# Side-chain swaps in a minibinder against a bacterial cupin

The binder covers a stretch of β-strands and connecting loops on a bacterial cupin, a surface that mixes charged side chains with exposed prolines and glycines. Two helices of the 92-residue minibinder lie against it, and the C-terminal tail reaches a neighbouring patch. All structures and outcomes here are model predictions, untested by experiment.

Target sequence: MENFCKLADAMQFGAEKMKKTGLFETERLFCDVYCFEPGQSQSPHTHEGSDKIYFVVQGKGRFQIGDEGRELGEQEIAIAPSGQRHGVTNPGPERLVLLVFMAPKPSH

Starting binder: GEEEEEEEERRRLVDLKYDYLMMEAKLLVEIAKARGVSDEETQALLKELFEAHVRRAARELGESPARVRADFKLLYEYLRAKYFGVEDEDAR

The predicted pose of the binder on its target:
């Protein structure tokens, strides 16, 4: 695993659905970049025992964390704590890029 | 700039409308359950509420329903997952 990377080099966009690309992964956490074309989403879901942090690198996203929904733009942050149902969508019209951390890594 | 201020105001208005839709939807589901309405009928009622809210918000914001629907669709998906168990298979 490289200890240094440039997020822009890992950005990938899919035509059909959002793309996740790994930046770092250890025994305890992972760090990914998520890329969304306009209209793409990660549907609401839960992770028992793991916290997930989103950092908006580029664009604007609508985030659902539990019963709260908010739009976040560049340099804004959201956390989905263990057990909280969460999702994110890119309402457009610009691309959305997120840096995502998850710790501990979710079990099967 | 002037564009940032307009976007921030739109953001505040949409966040407020999102909160109201969430509250209305939760009450609808609670009432439907208390009256013994089936999950299928409850989802249909929820869809109608969602579409009516999108049309009303579009009118108030001066935007197309398609543009506004993009802002609220995640809330609709969330409610379906929370109350009816409809979830994406992606676990990450």
């Amino acid at each position: 695993m490289e200890n240094f990377c440039k997020l822009a080099d890992a950005m990938q966009f899919g035509a059909e659905k959002m793309k996740k690309t790994g930046l770092f992964e250890t025994e305890r956490l992972f760090c990914d970049v998520y890329c969304f074309e306009p209209g793409q989403s990660q549907s609401p879901h839960t992770h028992e025992g793991s916290d997930k942090i989103y950092f908006v690198v580029q664009g604007k996203g609508r985030f659902q964390i539990g019963d709260e929904g908010r739009e976040l733009g560049e340099q804004e942050i959201a956390i989905a704590p263990s057990g909280q149902r969460h999702g994110v969508t890119n309402p457009g019209p610009e691309r959305l890029v997120l840096l995502v951390f998850m710790a501990p890594k979710p079990s099967h | 700039g002037e564009e940032e201020e307009e976007e921030e105001e739109r953001r505040r208005l949409v966040d407020l409308k999102y909160d109201y839709l969430m509250m209305e939807a939760k009450l609808l589901v609670e009432i439907a359950k208390a009256r013994g309405v089936s999950d299928e009928e409850t989802q249909a009622l929820l869809k109608e509420l969602f579409e009516a809210h999108v049309r009303r918000a579009a009118r108030e914001l001066g935007e197309s329903p398609a543009r506004v629907r993009a802002d609220f669709k995640l809330l609709y998906e969330y409610l379906r997952a929370k109350y009816f168990g409809v979830e994406d298979e992606d676990a990450r």

Each candidate is built from, and compared with, the reference: the best design so far. Target residues are labelled as such; all others are the binder's.

## 1. Positions 26 and 73

Asparagine replaces Lys26 in helix 1, which forms a salt bridge with target Asp67. Glutamate replaces Lys73 in helix 3, which hydrogen-bonds to target Gly39 and Ser41. This variant is predicted to be a weaker binder than the reference. Asn26 retains a hydrogen bond to the aspartate, while Glu73 finds no lasting partner. Losing either lysine's interactions could be responsible.

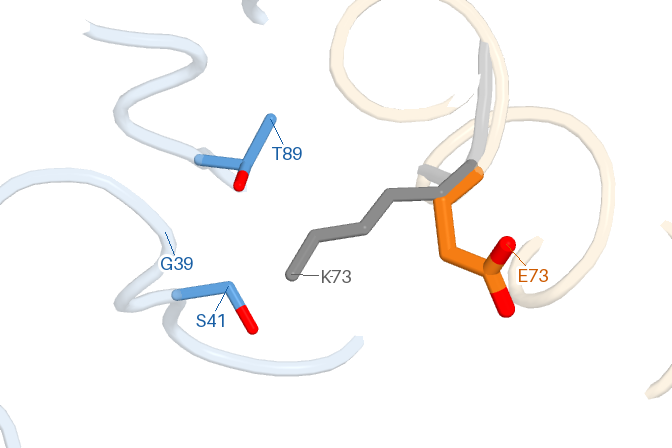
Glutamate in place of Lys73 near target Gly39, Ser41 and Thr89, with the old side chain gray, the new one orange and target residues blue. Only one of the repeated predictions is pictured each time, with dashes for its possible hydrogen bonds; the text follows the consensus of the predictions, so the two can differ.

## 2. Positions 70, 74 and 91

In helix 3, leucine replaces Ala70, which rests on target Pro91, and isoleucine replaces Leu74, which lies amid target Pro44, Phe63, Gln64 and Gly87 to Thr89. Glycine replaces tail residue Ala91, whose backbone bonds to target His47. Predicted binding improves, and all three swaps enter the reference. Leu70 additionally reaches target Gly39, Ile74 trades target Phe63 and Thr89 for Arg62, and Gly91 makes only glancing contact. Better nonpolar fit along helix 3 is plausible, though no swap is isolated.

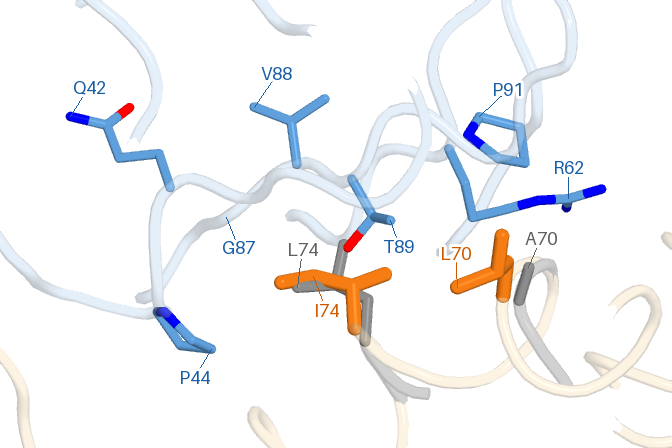
Isoleucine in place of Leu74 and leucine in place of Ala70, with target Pro44, Arg62, Val88 and Pro91.

## 3. Positions 14, 67 and 88

Methionine replaces Val14, which grazes target Arg62; tyrosine replaces Arg67, which bonds to the target Pro91 backbone near the like-charged target Lys60; and serine replaces Asp88, which bonds to target Ser43. With these swaps, the complex is expected to be about as stable as before. Tyr67 lies against target Pro93, Met14 still only grazes, and Ser88 loses the hydrogen bond. Asp71 gains a salt bridge to target Arg62, so gains and losses may cancel.

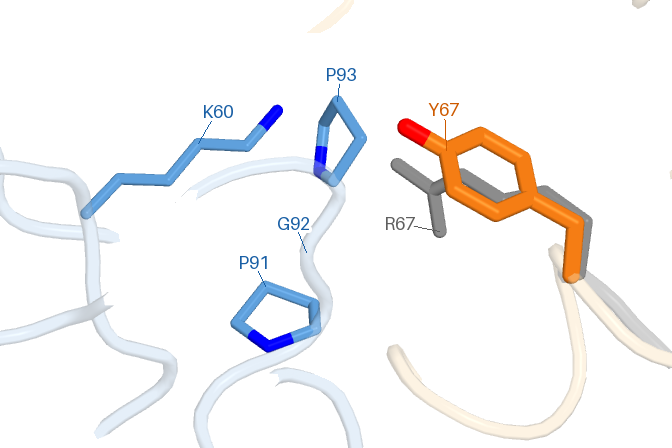
Tyrosine in place of Arg67, with target Lys60, Pro91, Gly92 and Pro93.

## 4. Positions 19, 81 and 92

This candidate has asparagine in place of Asp19, tyrosine in place of Ala81 and methionine in place of Arg92. Asp19 pairs with target Arg70, Ala81 touches target Arg85, and the terminal Arg92 pairs with target Glu25 and Asp32. So edited, the binder is predicted to hold the target less strongly. Tyr81 adds contacts with target Pro44, His45 and Thr46, but the salt bridges at 19 and 92 vanish. The added bulk apparently fails to compensate, or is itself a burden.

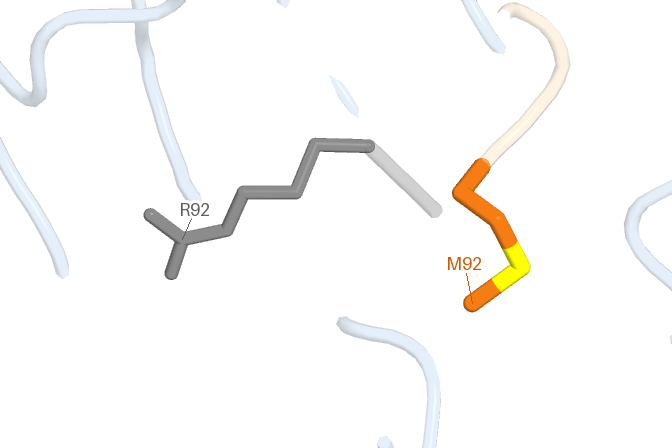
Methionine in place of Arg92, with the old binder laid onto the new pose and no target residue close enough to draw.

## 5. Positions 18 and 92

Phenylalanine replaces Tyr18, which lies on target Arg62, Gln64 and Gly69 and hydrogen-bonds to the glutamine. Lysine replaces the salt-bridged Arg92. Applied together, these swaps are predicted to be neutral for binding. Phe18 keeps the arginine and glycine contacts, and Lys92 makes only backbone bonds, to target His47 and Lys52. The tyrosine hydroxyl and terminal salt bridges seem dispensable, although new contacts from Val14 and Asp15 may compensate.

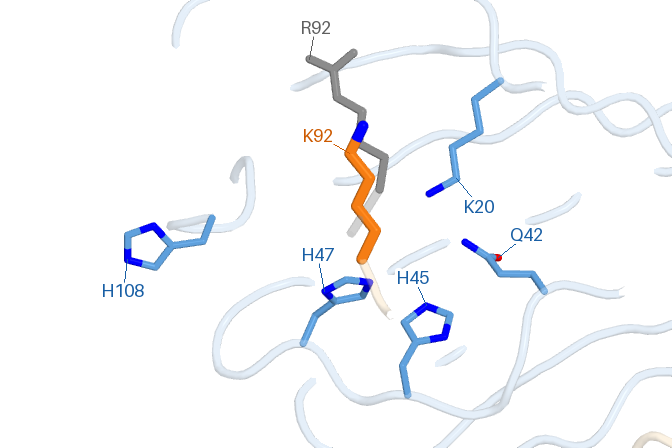
Lysine in place of Arg92 near target Lys20, Gln42, His45 and His47, with the old binder laid onto the new pose.

## 6. Positions 89 and 92

Tyrosine replaces Glu89, which brushes target His45, and phenylalanine replaces Arg92, the partner of target Glu25 and Asp32. The variant is predicted to bind about as well as the reference. Tyr89 settles against target Gln42, His45 and His47, while Phe92 makes only faint contacts and Asp88 leaves target Ser43. The tail seems able to exchange contacts at little cost.

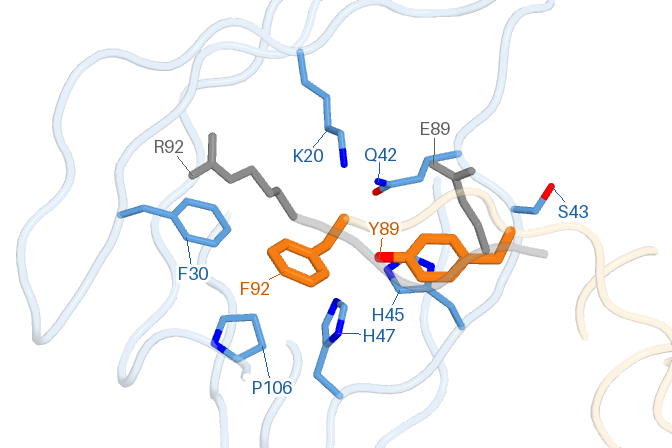
Phenylalanine in place of Arg92 and tyrosine in place of Glu89, with target Phe30, Gln42, His45 and His47.

## 7. Positions 11, 71 and 89

Asparagine replaces Arg11, which pairs with target Glu76 and bonds to the target Glu71 backbone. Threonine replaces Asp71, which sits near that same glutamate, and glutamine replaces Glu89, loosely beside target His45. Computed binding deteriorates. Asn11 bonds to target Glu71 but loses the salt bridge, Thr71 and Gln89 contribute little contact, and Asp19 and Lys26 lose their salt bridges too. Weaker charge pairing along helix 1 probably outweighs any relief of repulsion.

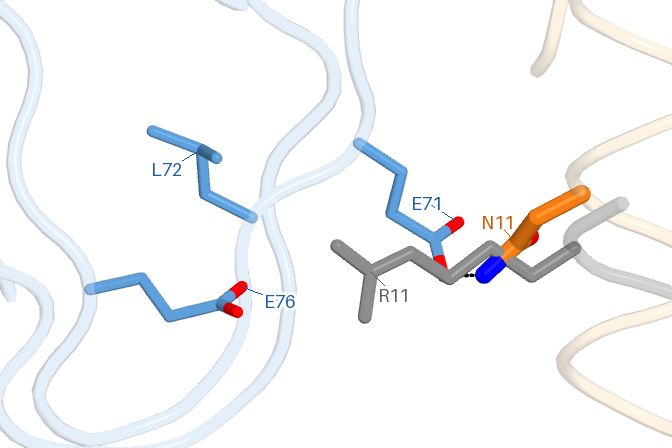
Asparagine in place of Arg11, with target Glu71, Leu72 and Glu76.

## 8. Positions 70 and 81

Isoleucine replaces Leu70, which covers target Gly39 and Pro91, and glutamate replaces Ala81, beside target Arg85. With this pair, the complex is expected to be far less stable. Ile70 keeps only the proline, and Glu81 touches the arginine without forming a salt bridge. A poorly fitting branched side chain or an unpaired charge may contribute, but these modest contact changes do not explain so large a drop.

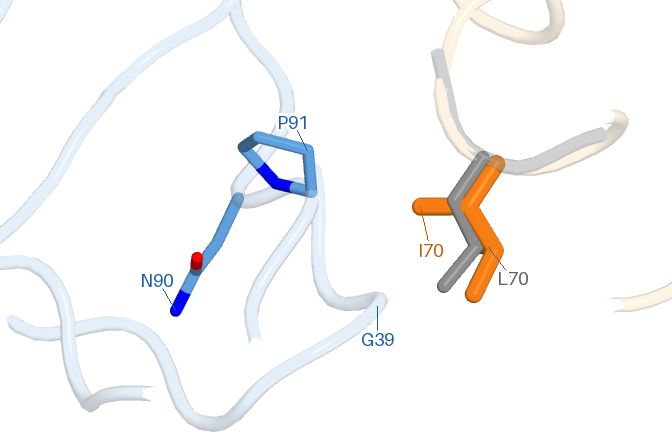
Isoleucine in place of Leu70, with target Gly39, Asn90 and Pro91.

## 9. Positions 7, 70 and 75

Aspartate replaces Glu7, which here has no stable contact; tryptophan replaces Leu70, over target Gly39 and Pro91; and asparagine replaces Leu75, which skims target Gln64. The edited binder is predicted to bind much less strongly. Asp7 stays unengaged, Trp70 extends to target Pro38, and Asn75 bonds to the glutamine. However, Tyr18, Met22 and Tyr78 lose packing on target Gln64 or Asp67, suggesting that the bulky ring or the newly polar position 75 unsettles the helices.

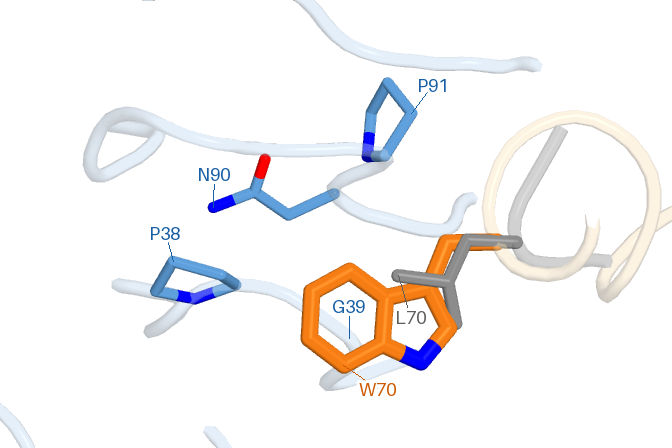
Tryptophan in place of Leu70, with target Pro38, Gly39, Asn90 and Pro91.

## 10. Positions 91 and 92

Leucine replaces Gly91, lightly touching target His47, Met102 and Pro106, and glutamate replaces Arg92, reversing the charge facing target Glu25 and Asp32. The predicted effect on binding is neutral. Leu91 brushes target Gln42, and Glu92 hydrogen-bonds to it. Tolerance of a charge reversal suggests that the tail is a weak, adaptable anchor.

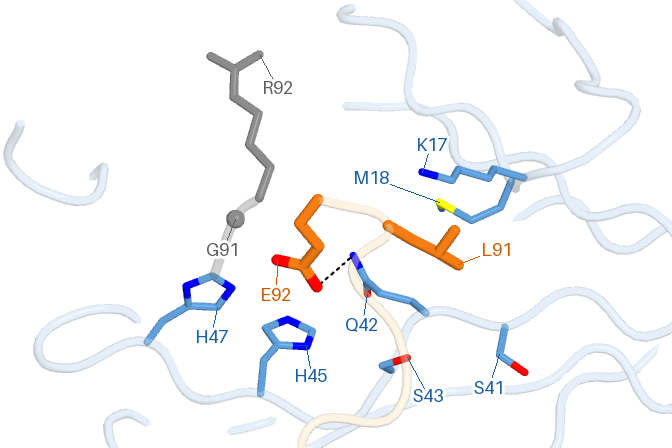
Glutamate in place of Arg92 and leucine in place of Gly91 near target Gln42, Ser43 and His45, with the old binder laid onto the new pose.

## 11. Positions 14 and 31

In helix 1, methionine replaces Val14, at the edge of target Arg62, and glutamate replaces Ile31, which has no regular target contact. This variant is predicted to be a stronger binder and becomes the reference. Neither new side chain adds contact, but Asp15 bonds to the target Glu71 backbone and Asp71 pairs with target Arg62. Both interactions also accompanied Met14 in the neutral candidate 3, so they do not by themselves explain the gain.

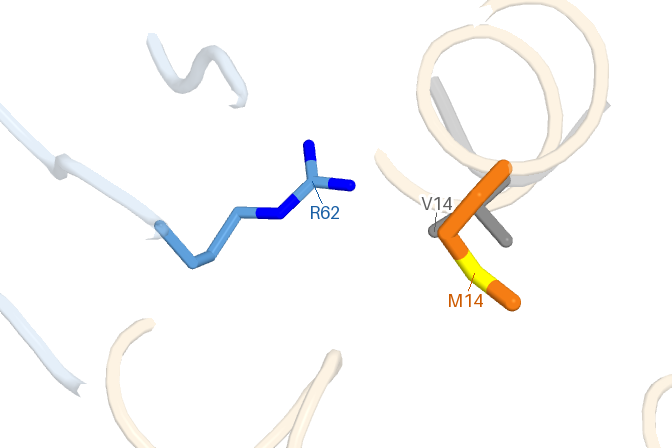
Methionine in place of Val14, with target Arg62.

## 12. Positions 74 and 92

Leucine returns in place of Ile74, which packs against target Pro44, Arg62, Gln64, Gly87 and Val88. Methionine replaces Arg92, still paired with target Glu25 and Asp32. Modelled binding falls sharply. Leu74 exchanges target Arg62 for Phe63, Met92 touches target His47 without salt bridges, and Asp90 loses its pairing with target Lys20. Because position 92 tolerates three other residues, suspicion falls on Leu74, although Met92 also appears in the weaker candidate 4.

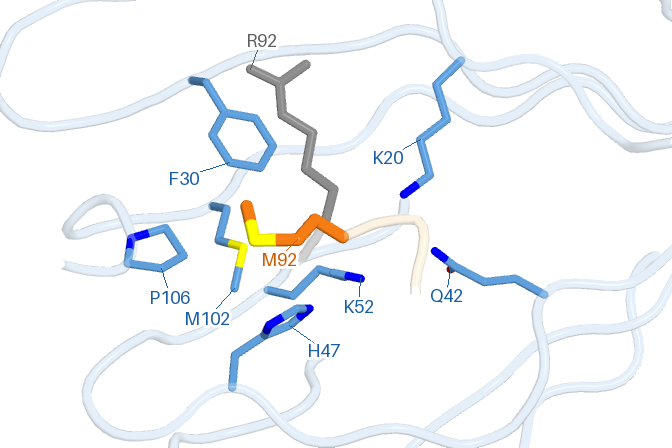
Methionine in place of Arg92, with target Lys20, Phe30, His47 and Lys52.

## 13. Positions 22 and 61

Asparagine replaces Met22, which leans on target Asp67, and valine replaces Leu61 in helix 2, which makes no persistent target contact. The resulting complex is expected to be more stable, and both swaps are carried forward. Asn22 hydrogen-bonds to the target Asp67 backbone, plausibly suiting this polar loop better than methionine, though Val61 could act indirectly. Arg10 gains a salt bridge to target Glu71, while Lys73 loses its hydrogen bonds, which thus appear nonessential.

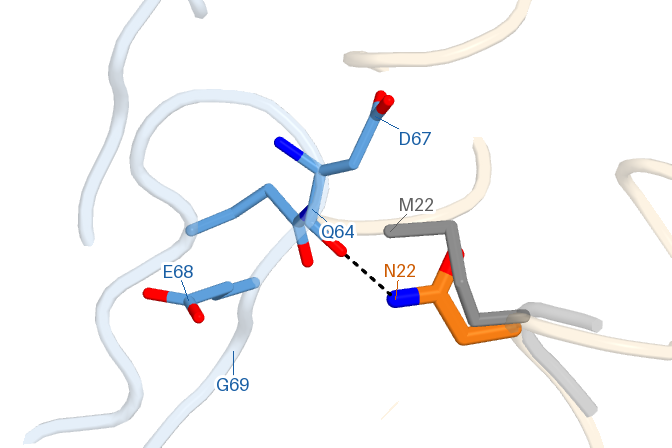
Asparagine in place of Met22, with target Gln64, Asp67, Glu68 and Gly69.

## 14. Positions 89 and 91

Proline replaces Glu89, now without a steady partner, and alanine replaces Gly91, which skirts target Lys20 and His47. This candidate is predicted to bind about as strongly as the reference. Pro89 stays unengaged and Ala91 rests on target His45, again consistent with a permissive tail.

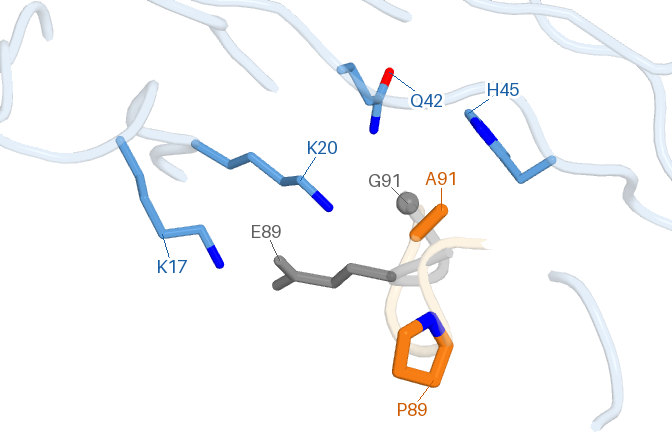
Alanine in place of Gly91 and proline in place of Glu89, with target Lys17, Lys20, Gln42 and His45.

## 15. Positions 26, 74 and 81

Alanine replaces Lys26, the partner of target Asp67; valine replaces Ile74, nestled between target Pro44, Arg62 and Val88; and aspartate replaces Ala81, beside target Arg85. Together, the swaps are predicted to be detrimental to binding. Ala26 loses the salt bridge, and the shorter Val74 no longer reaches target Arg62 or Val88. A new salt bridge from Asp81 to target Arg85 apparently cannot repay those losses.

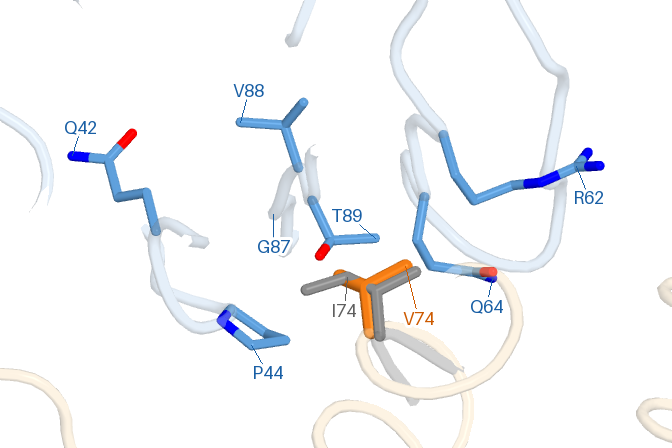
Valine in place of Ile74, with target Pro44, Arg62, Gln64, Val88 and Thr89.

## 16. Positions 15, 18 and 67

Tryptophans replace Asp15, which pairs with target Arg62, and Tyr18, which lies across target Arg62, Gln64 and Gly69. Isoleucine replaces Arg67, which rests on target Pro91 and Pro93. The variant is predicted to be a far weaker binder. It cannot be placed reliably on the target, so its contacts are unknown. Two large rings on adjacent helical turns may crowd the strand while removing a salt bridge.

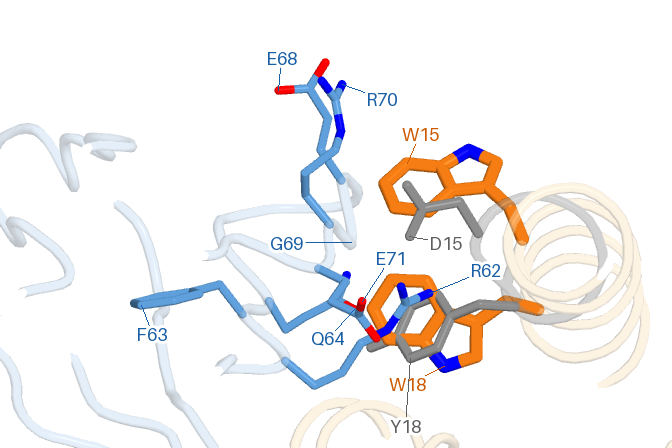
Tryptophan in place of both Tyr18 and Asp15, with target Arg62, Gln64, Gly69, Arg70 and Glu71.

## The final design and what the predictions favor

Candidate 13 is the best overall, with a confidently modelled interface and far better predicted binding than the start. It carries Met14, Asn22, Glu31, Val61, Leu70, Ile74 and Gly91.

Final binder: GEEEEEEEERRRLMDLKYDYLNMEAKLLVEEAKARGVSDEETQALLKELFEAHVRRAAREVGESPARVRLDFKILYEYLRAKYFGVEDEDGR

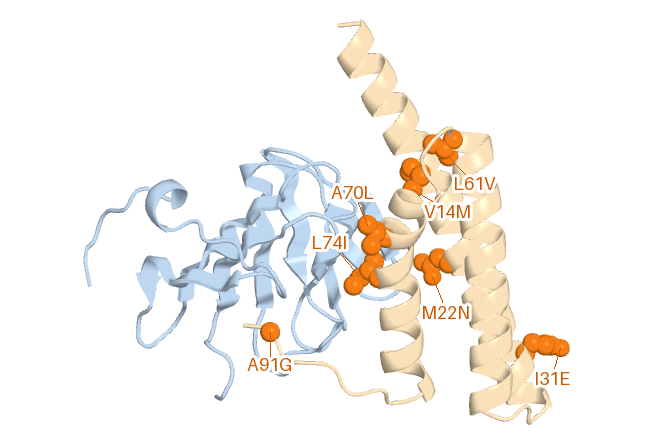
The final complex, with the target pale blue, the binder pale orange and side chains that differ from the start as orange spheres.

Every candidate combines swaps, so preferences at single positions remain inferences. On helix 3, the predictions favor mid-sized nonpolar residues of particular shape: leucine at 70 over target Gly39 and Pro91, and isoleucine at 74 between target Pro44, Arg62 and Val88. Tyr78, never varied, joins packing on target Pro44 to hydrogen bonds with target Gly66 and Asp67. Alanine is favored at 81, where every larger replacement belongs to a candidate with weaker predicted binding.

On helix 1, they favor complementary charges: Arg11 for target Glu76, Asp15 for target Arg62 and Lys26 for target Asp67. Tyrosine or phenylalanine suits position 18, and asparagine suits 22. The tail accepts varied chemistry without predicted gain, although methionine at 92 appears only in poorer candidates. The predictions discourage removing helix 1 salt bridges, reshaping the side chains at 70 and 74, and crowding positions 15 and 18 with tryptophan.